User: A histidine on a strand of HypC, a hydrogenase maturation protein from Mycobacteriaceae, offers a ring for both packing and hydrogen bonding. How does this nanobody engage it?

The target is: MCLGIPGQVVHMLEGYGDQLALVDVAGEHRKVNVGMLPEETFAPGDWVIIHMGFVVEKTDKAGADAAMEGLELMGRGRDIELSP

The starting nanobody is: QVKLQESGGGLVQPGESLTLSCAVSVRITDSMVLGWYRQAPGKQREMVASIVSERSIVYLDSVKGRFTVSRDNTKNTVKLQMNSLKPEDTAIYYCNAVNEADEELPDYWGQGTQVTVSS

The two are predicted to dock like this:
């Protein structure tokens, strides 16, 4: 399981050789590097998993939803592990 | 500073249409990404549509074919045409703007307009 943040590609930025994408992450826009996946193509609407400012995986809506659910569970697990 | 003001929300029956409009306080440029988000009670806010140009438009899968986003740079407005409305479309709809030329990428938000589709 890849720990990463799901996002949706909004626009491929011009002038960067297709290396930067503008990605929506739950209503926050970020510039994200796609250069770690040189064999992939990216277009508006594509779902991605982001780690440390890079796209590490191209996915679909179901995969993005699963990633978001995993992040929420990690947040709940952190709260449960708080001890005196 | 960019200010956004939504209008056009209301109460409608299933299958009816609404047009949302968003007035933008600055001239809309080619580097501005404009969009519509919605949030239903108890749910996460979700992107409904995003537009930067006629060739760079994104829609939420469940609204594709029913909703159309457009922008009029000369009138500084963004519109969302919502056709074939369903109870599942009930939410507060927010206009959003970000300038992709800005290194900080601050998101600007409107106050929201309520859309209610009766069940």
């Amino acid at each position: 399981m890849c720990l990463g943040i799901p996002g949706q590609v909004v626009h491929m930025l011009e002038g960067y050789g297709d290396q930067l994408a503008l990605v929506d992450v739950a209503g926050e826009h970020r510039k994200v590097n796609v250069g770690m996946l040189p064999e992939e193509t990216f277009a508006p609407g594509d779902w991605v998993i982001i780690h440390m400012g890079f796209v590490v995986e191209k996915t679909d809506k179901a995969g993005a939803d699963a990633a978001m659910e995993g992040l929420e569970l990690m947040g709940r697990g952190r709260d449960i592990e708080l001890s005196p | 500073q960019v200010k956004l003001q939504e209008s056009g929300g209301g109460l409608v029956q299933p299958g009816e249409s609404l047009t949302l409009s968003c007035a933008v306080s600055v001239r809309i440029t080619d580097s501005m990404v404009l969009g519509w988000y919605r949030q239903a009670p108890g749910k996460q806010r979700e992107m409904v549509a995003s537009i930067v140009s006629e060739r760079s438009i994104v829609y939420l899968d469940s609204v594709k074919g029913r909703f159309t986003v457009s922008r009029d740079n000369t009138k500084n407005t963004v519109k969302l045409q919502m056709n074939s409305l369903k109870p599942e479309d009930t939410a507060i709809y927010y206009c959003n703007a970000v300038n992709e030329a800005d290194e900080e990428l601050p998101d600007y938000w409107g106050q929201g307009t309520q859309v209610t589709v009766s069940s």

Expert: Numbering sequentially along each chain, that is target H29, met by binder V98 and D107 in CDR3. Nearby, framework Y37 hydrogen bonds to target D24. All structures and outcomes here are computed by structure prediction, with nothing measured in a lab.

User: What does V to I at position 58 do in the first round?

Expert: It is predicted to weaken binding greatly. Binder V58, in CDR2, rests against target P44 and G45; with isoleucine, no reliable complex emerges. The contacts don't explain why one extra carbon costs so much.

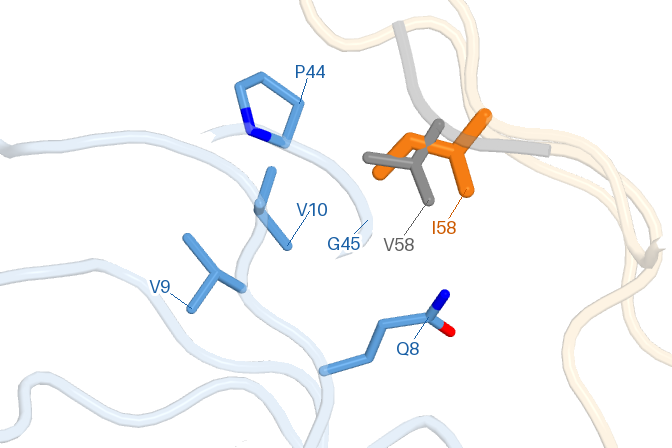
V to I at position 58 near target V10, P44 and G45, with the old side chain gray, the new one orange and target residues blue. These views use one predicted model apiece and draw its polar contacts as dashes; the description keeps to bonds found in a majority of the models.

User: And L to F at position 105?

Expert: Predicted affinity decreases sharply. The CDR3 leucine lies against target L22, R30 and K31, while phenylalanine trades R30 for L13. Despite new contacts elsewhere, binder E100 loses its backbone hydrogen bond to target K31, and binder W109 leaves target G27. The ring may be too bulky.

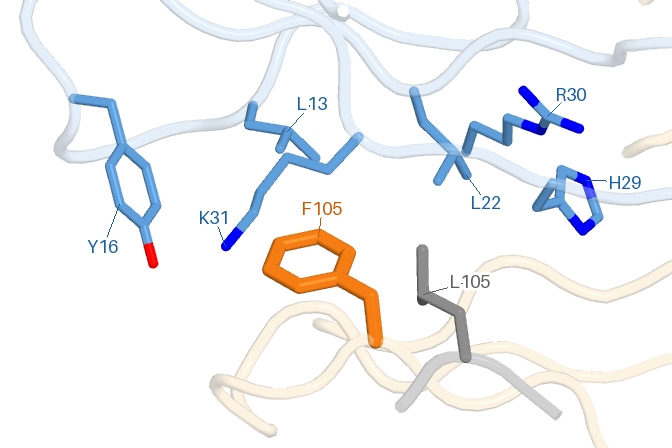
L to F at position 105 near target L13, L22, R30 and K31.

User: What about V to P at position 58, V to I at 98, L to P at 105 and D to K at 107?

Expert: The predicted effect is strongly negative, with no dependable placement. Prolines restrict the backbone, and lysine reverses the charge of an aspartate that hydrogen bonds to target H29. No single edit can be blamed.

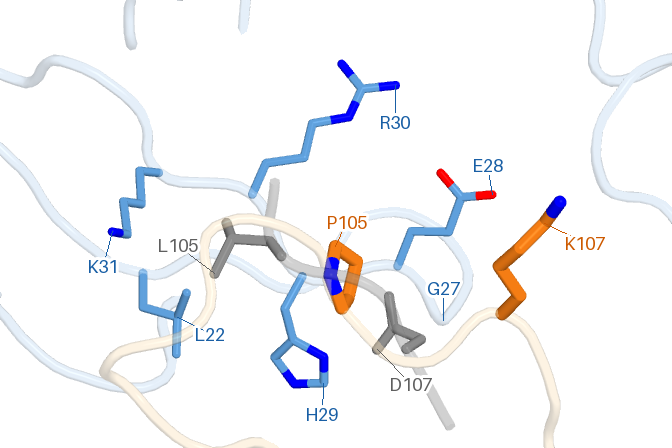
L to P at position 105 and D to K at 107 near target L22, H29 and K31.

User: Take V to P at position 52, S to R at 56, V to D at 58 and D to N at 107.

Expert: Together they are predicted to be very harmful, leaving the docking uncertain. The three CDR2 positions originally touch target H11, V10, P44 and G45. Adding charges beside that largely nonpolar patch may be costly.

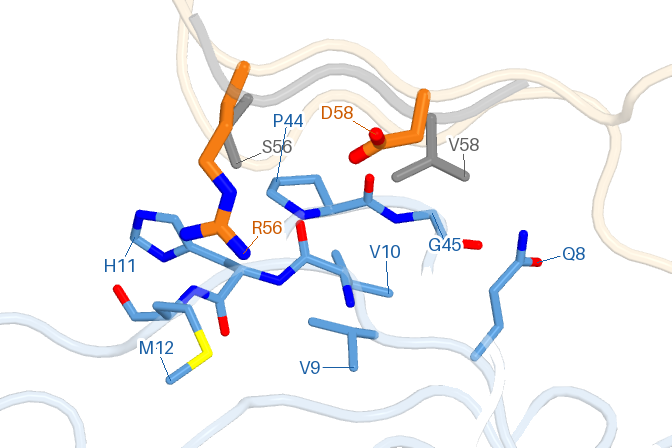
S to R at position 56 and V to D at 58, overlaid on the earlier pose near target V10 and P44.

User: E to S at position 103?

Expert: Predicted affinity falls steeply. Binder E103 only grazes target K31, yet serine yields no trustworthy complex. Lost charge attraction is possible, but so faint a contact explains little.

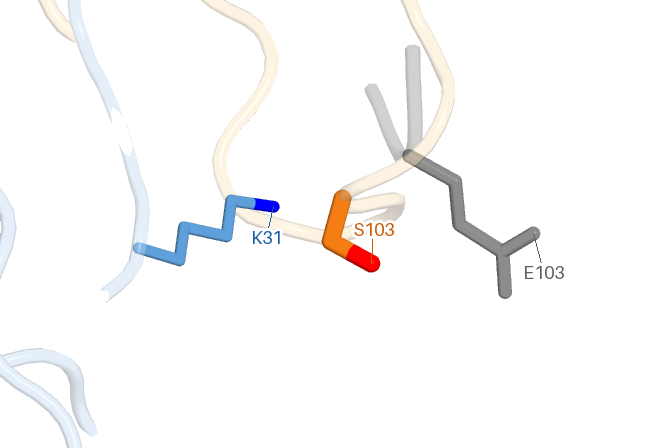
E to S at position 103 near target K31.

User: How does S to V at position 56 fare?

Expert: It is predicted to be highly harmful, and the pose becomes unreliable. Binder S56 hydrogen bonds to the backbone of target V10. Valine removes the hydroxyl and adds branching; either could matter.

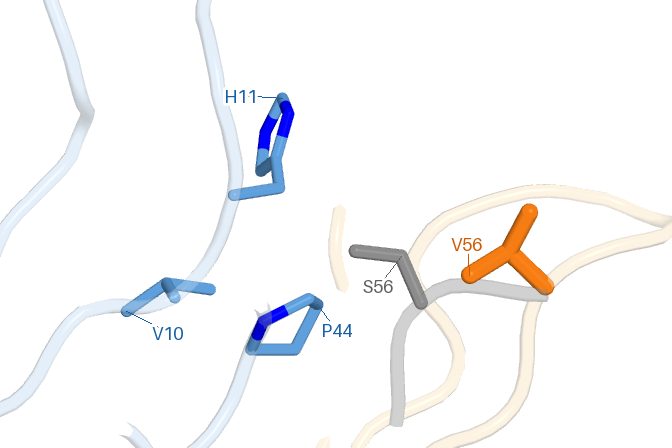
S to V at position 56 near target V10, H11 and P44.

User: Consider V to G at position 33, S to L at 56, E to G at 100 and D to E at 107.

Expert: These are predicted to weaken binding severely, with no credible pose. The glycines remove side chains that meet target L22 (binder V33, in CDR1) and target H11 and L13 (binder E100). That plausibly contributes, though the edits are not separated.

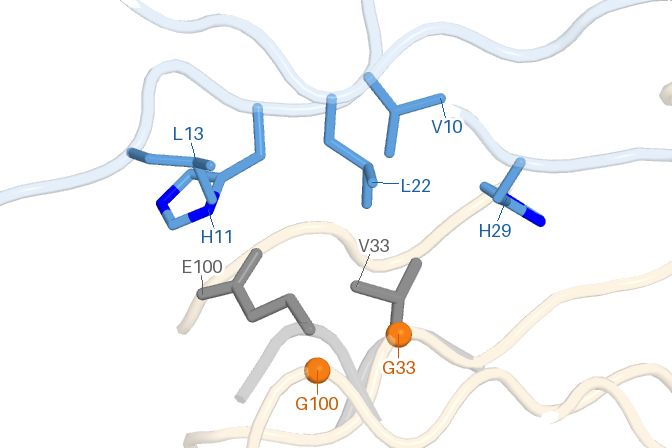
V to G at position 33 and E to G at 100, overlaid on the earlier pose near target H11, L13 and L22.

User: D to V at position 102?

Expert: The predicted effect is large and negative. Binder D102 merely brushes target K31, and valine leaves the docking unresolved. The acid might support CDR3's shape, but the contacts give no clear reason.

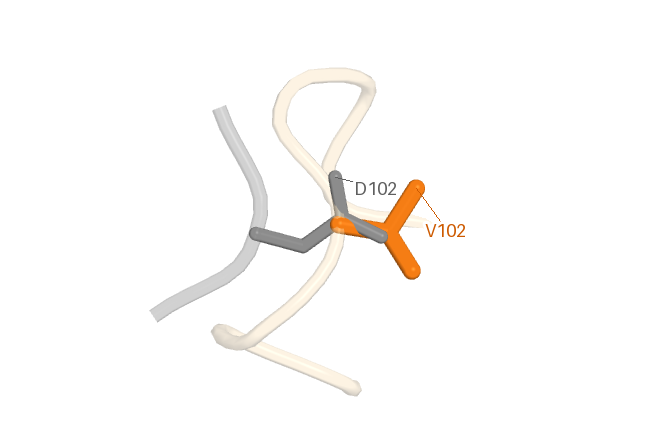
D to V at position 102, with no target residue near enough to draw.

User: What comes of S to G at position 50, N to S at 96, D to H at 102 and D to E at 107?

Expert: Predicted affinity drops heavily, with no convincing complex. The first three residues touch the target only lightly. Lengthening binder D107 could disturb its hydrogen bonds to target H29, but the cause stays open.

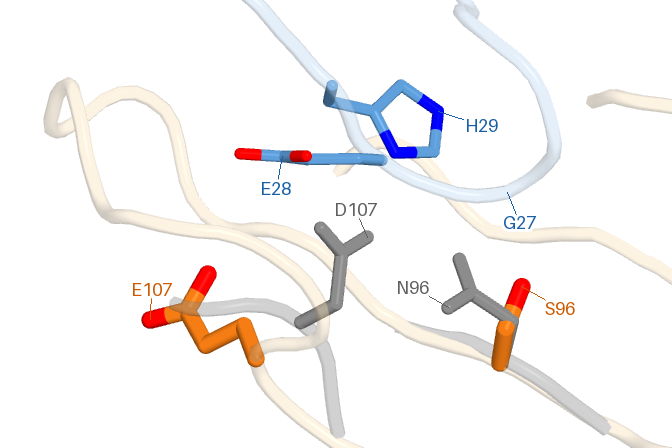
N to S at position 96 and D to E at 107, overlaid on the earlier pose near target G27, E28 and H29.

User: And V to I at position 58, N to S at 96, E to D at 104 and D to S at 107?

Expert: This set is predicted to strengthen binding and becomes the best design so far. Binder I58 keeps target P44 and G45 and adds V10. Binder S107 hydrogen bonds to target E28 and the G27 backbone instead of H29. Binder S96 skims target G27, D104 has no lasting contact, and V33 shifts from target L22 to H29. Since I58 alone is predicted to be harmful, its effect apparently depends on the accompanying edits.

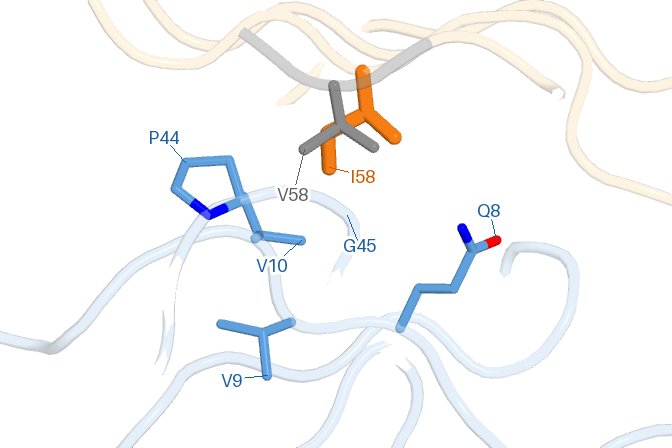
V to I at position 58 near target V10, P44 and G45.

User: From there, V to I at position 33, I to V at 58, L to V at 105 and S to L at 107?

Expert: The combination is predicted to be very harmful and gives no reliable pose. Leucine cannot make binder S107's side-chain hydrogen bonds, and the shorter valines may loosen packing at target V10 and K31.

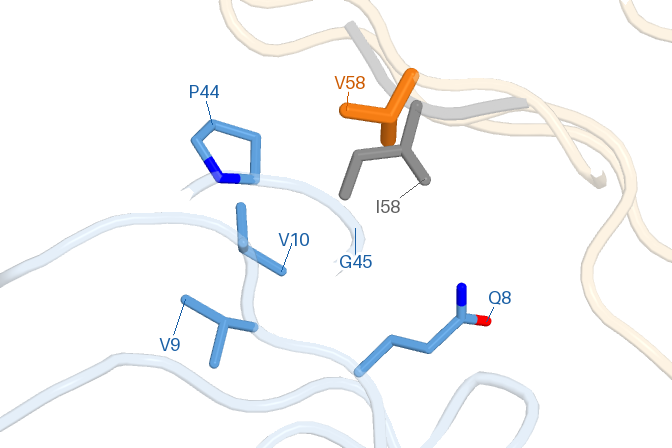
I to V at position 58, overlaid on the earlier pose near target V10, P44 and G45.

User: What about V to S at position 33, I to R at 58, S to F at 96 and S to Q at 107?

Expert: Predicted affinity decreases greatly, and the placement is uncertain. Arginine brings charge to the nonpolar patch at target P44, while two small serines by target G27 give way to larger residues. Crowding is plausible.

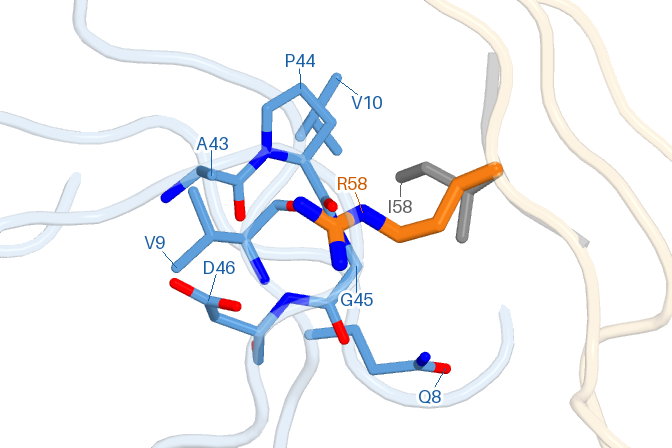
I to R at position 58, overlaid on the earlier pose near target V10, P44 and G45.

User: V to I at position 33 by itself?

Expert: The predicted effect is positive, making this the best design so far. Where valine presses on target H29, isoleucine lightly touches V10, L22 and H29. Binder E46 gains a salt bridge to target K61 and binder V52 meets target V10, while binder S56 loses its hydrogen bond and L105 leaves target R30. The gain may reflect the whole interface resettling.

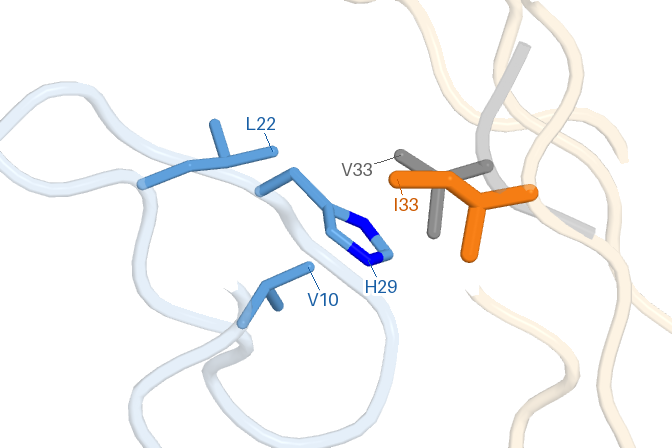
V to I at position 33 near target V10, L22 and H29.

User: On that design, S to G at position 50, S to T at 56, L to T at 105 and S to D at 107?

Expert: They are predicted to weaken binding drastically, with no dependable complex. Binder S50 and S56 make only glancing contacts. Threonine may cover target K31 less well than leucine, and aspartate returns an acid near target E28.

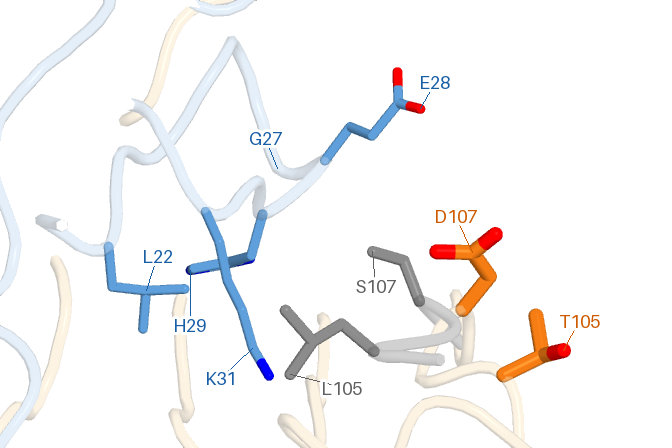
L to T at position 105 and S to D at 107, overlaid on the earlier pose near target G27, E28 and K31.

User: S to E at position 107 alone?

Expert: It is predicted to be harmful. Serine's hydrogen bond to the target G27 backbone gives way to one with the H29 backbone, and the glutamate lies against target E28. The salt bridge to target K61 disappears. Like charges may be repelling.

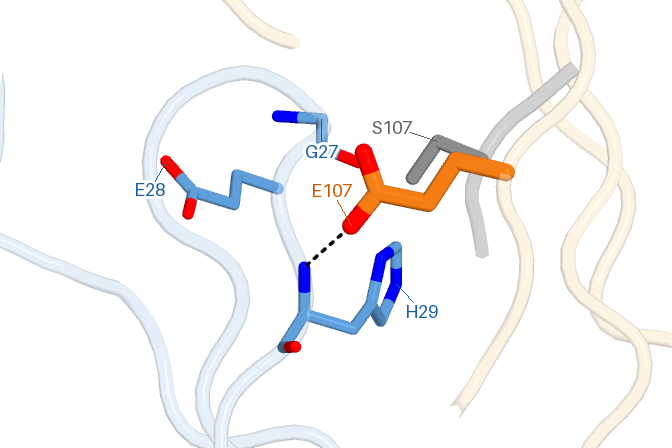
S to E at position 107 near target G27, E28 and H29.

User: And N to E at position 99, E to A at 103, L to G at 105 and S to N at 107?

Expert: The predicted effect is strongly negative, and the nanobody docks differently. Binder A103 gains a backbone hydrogen bond to target K31, but G105 leaves K31 and just skims target E14 and Y16. Binder E99 and N107 hold no persistent contact. Losing the grip at 105 and 107 may permit the shift.

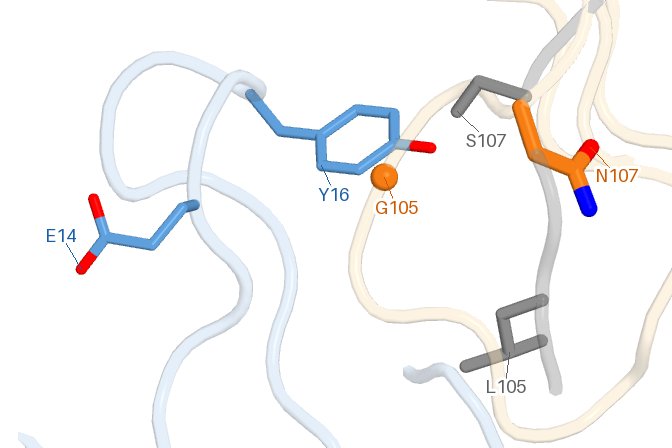
L to G at position 105 and S to N at 107, with the old binder overlaid on the new pose near target E14 and Y16.

User: Which design is best overall, and what does this target want?

Expert: The round 13 design, carrying binder I33, I58, S96, D104 and S107, has a confidently modelled interface and far higher predicted affinity than the start.

Its sequence is: QVKLQESGGGLVQPGESLTLSCAVSVRITDSMILGWYRQAPGKQREMVASIVSERSIIYLDSVKGRFTVSRDNTKNTVKLQMNSLKPEDTAIYYCSAVNEADEDLPSYWGQGTQVTVSS

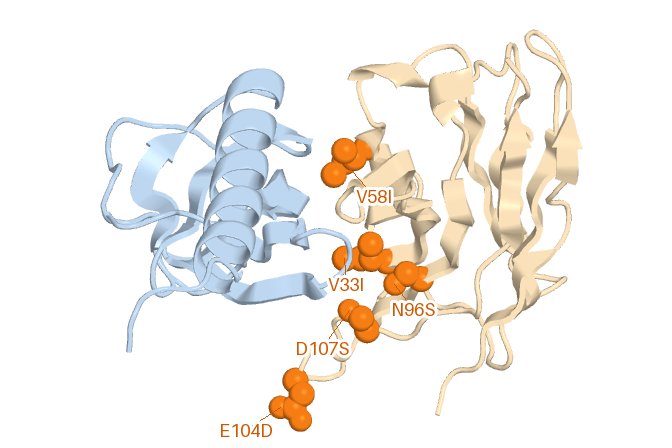
The whole final complex, with the target pale blue, the binder pale orange and side chains that differ from the start as orange spheres.

The predictions favor a nanobody that uses its framework alongside its loops. Binder Y37 hydrogen bonds to target D24, M47 covers target Q8 and D24, W109 lies on target G27, and E46 pairs with target K61, though none of these is varied.

In the loops, they favor aliphatic side chains: isoleucine at 33, V52 on target V10, V98 on target H29, L105 on target K31 and, with its accompanying edits, I58 on target P44 and G45. Binder E100 hydrogen bonds to target H11, and a small, neutral serine at 107 suits the target G27 backbone.

They disfavor phenylalanine at 105, glutamate at 107, valine at 56 and, at least in the starting design, valine at 102 or serine at 103, however slight those two positions' contacts look.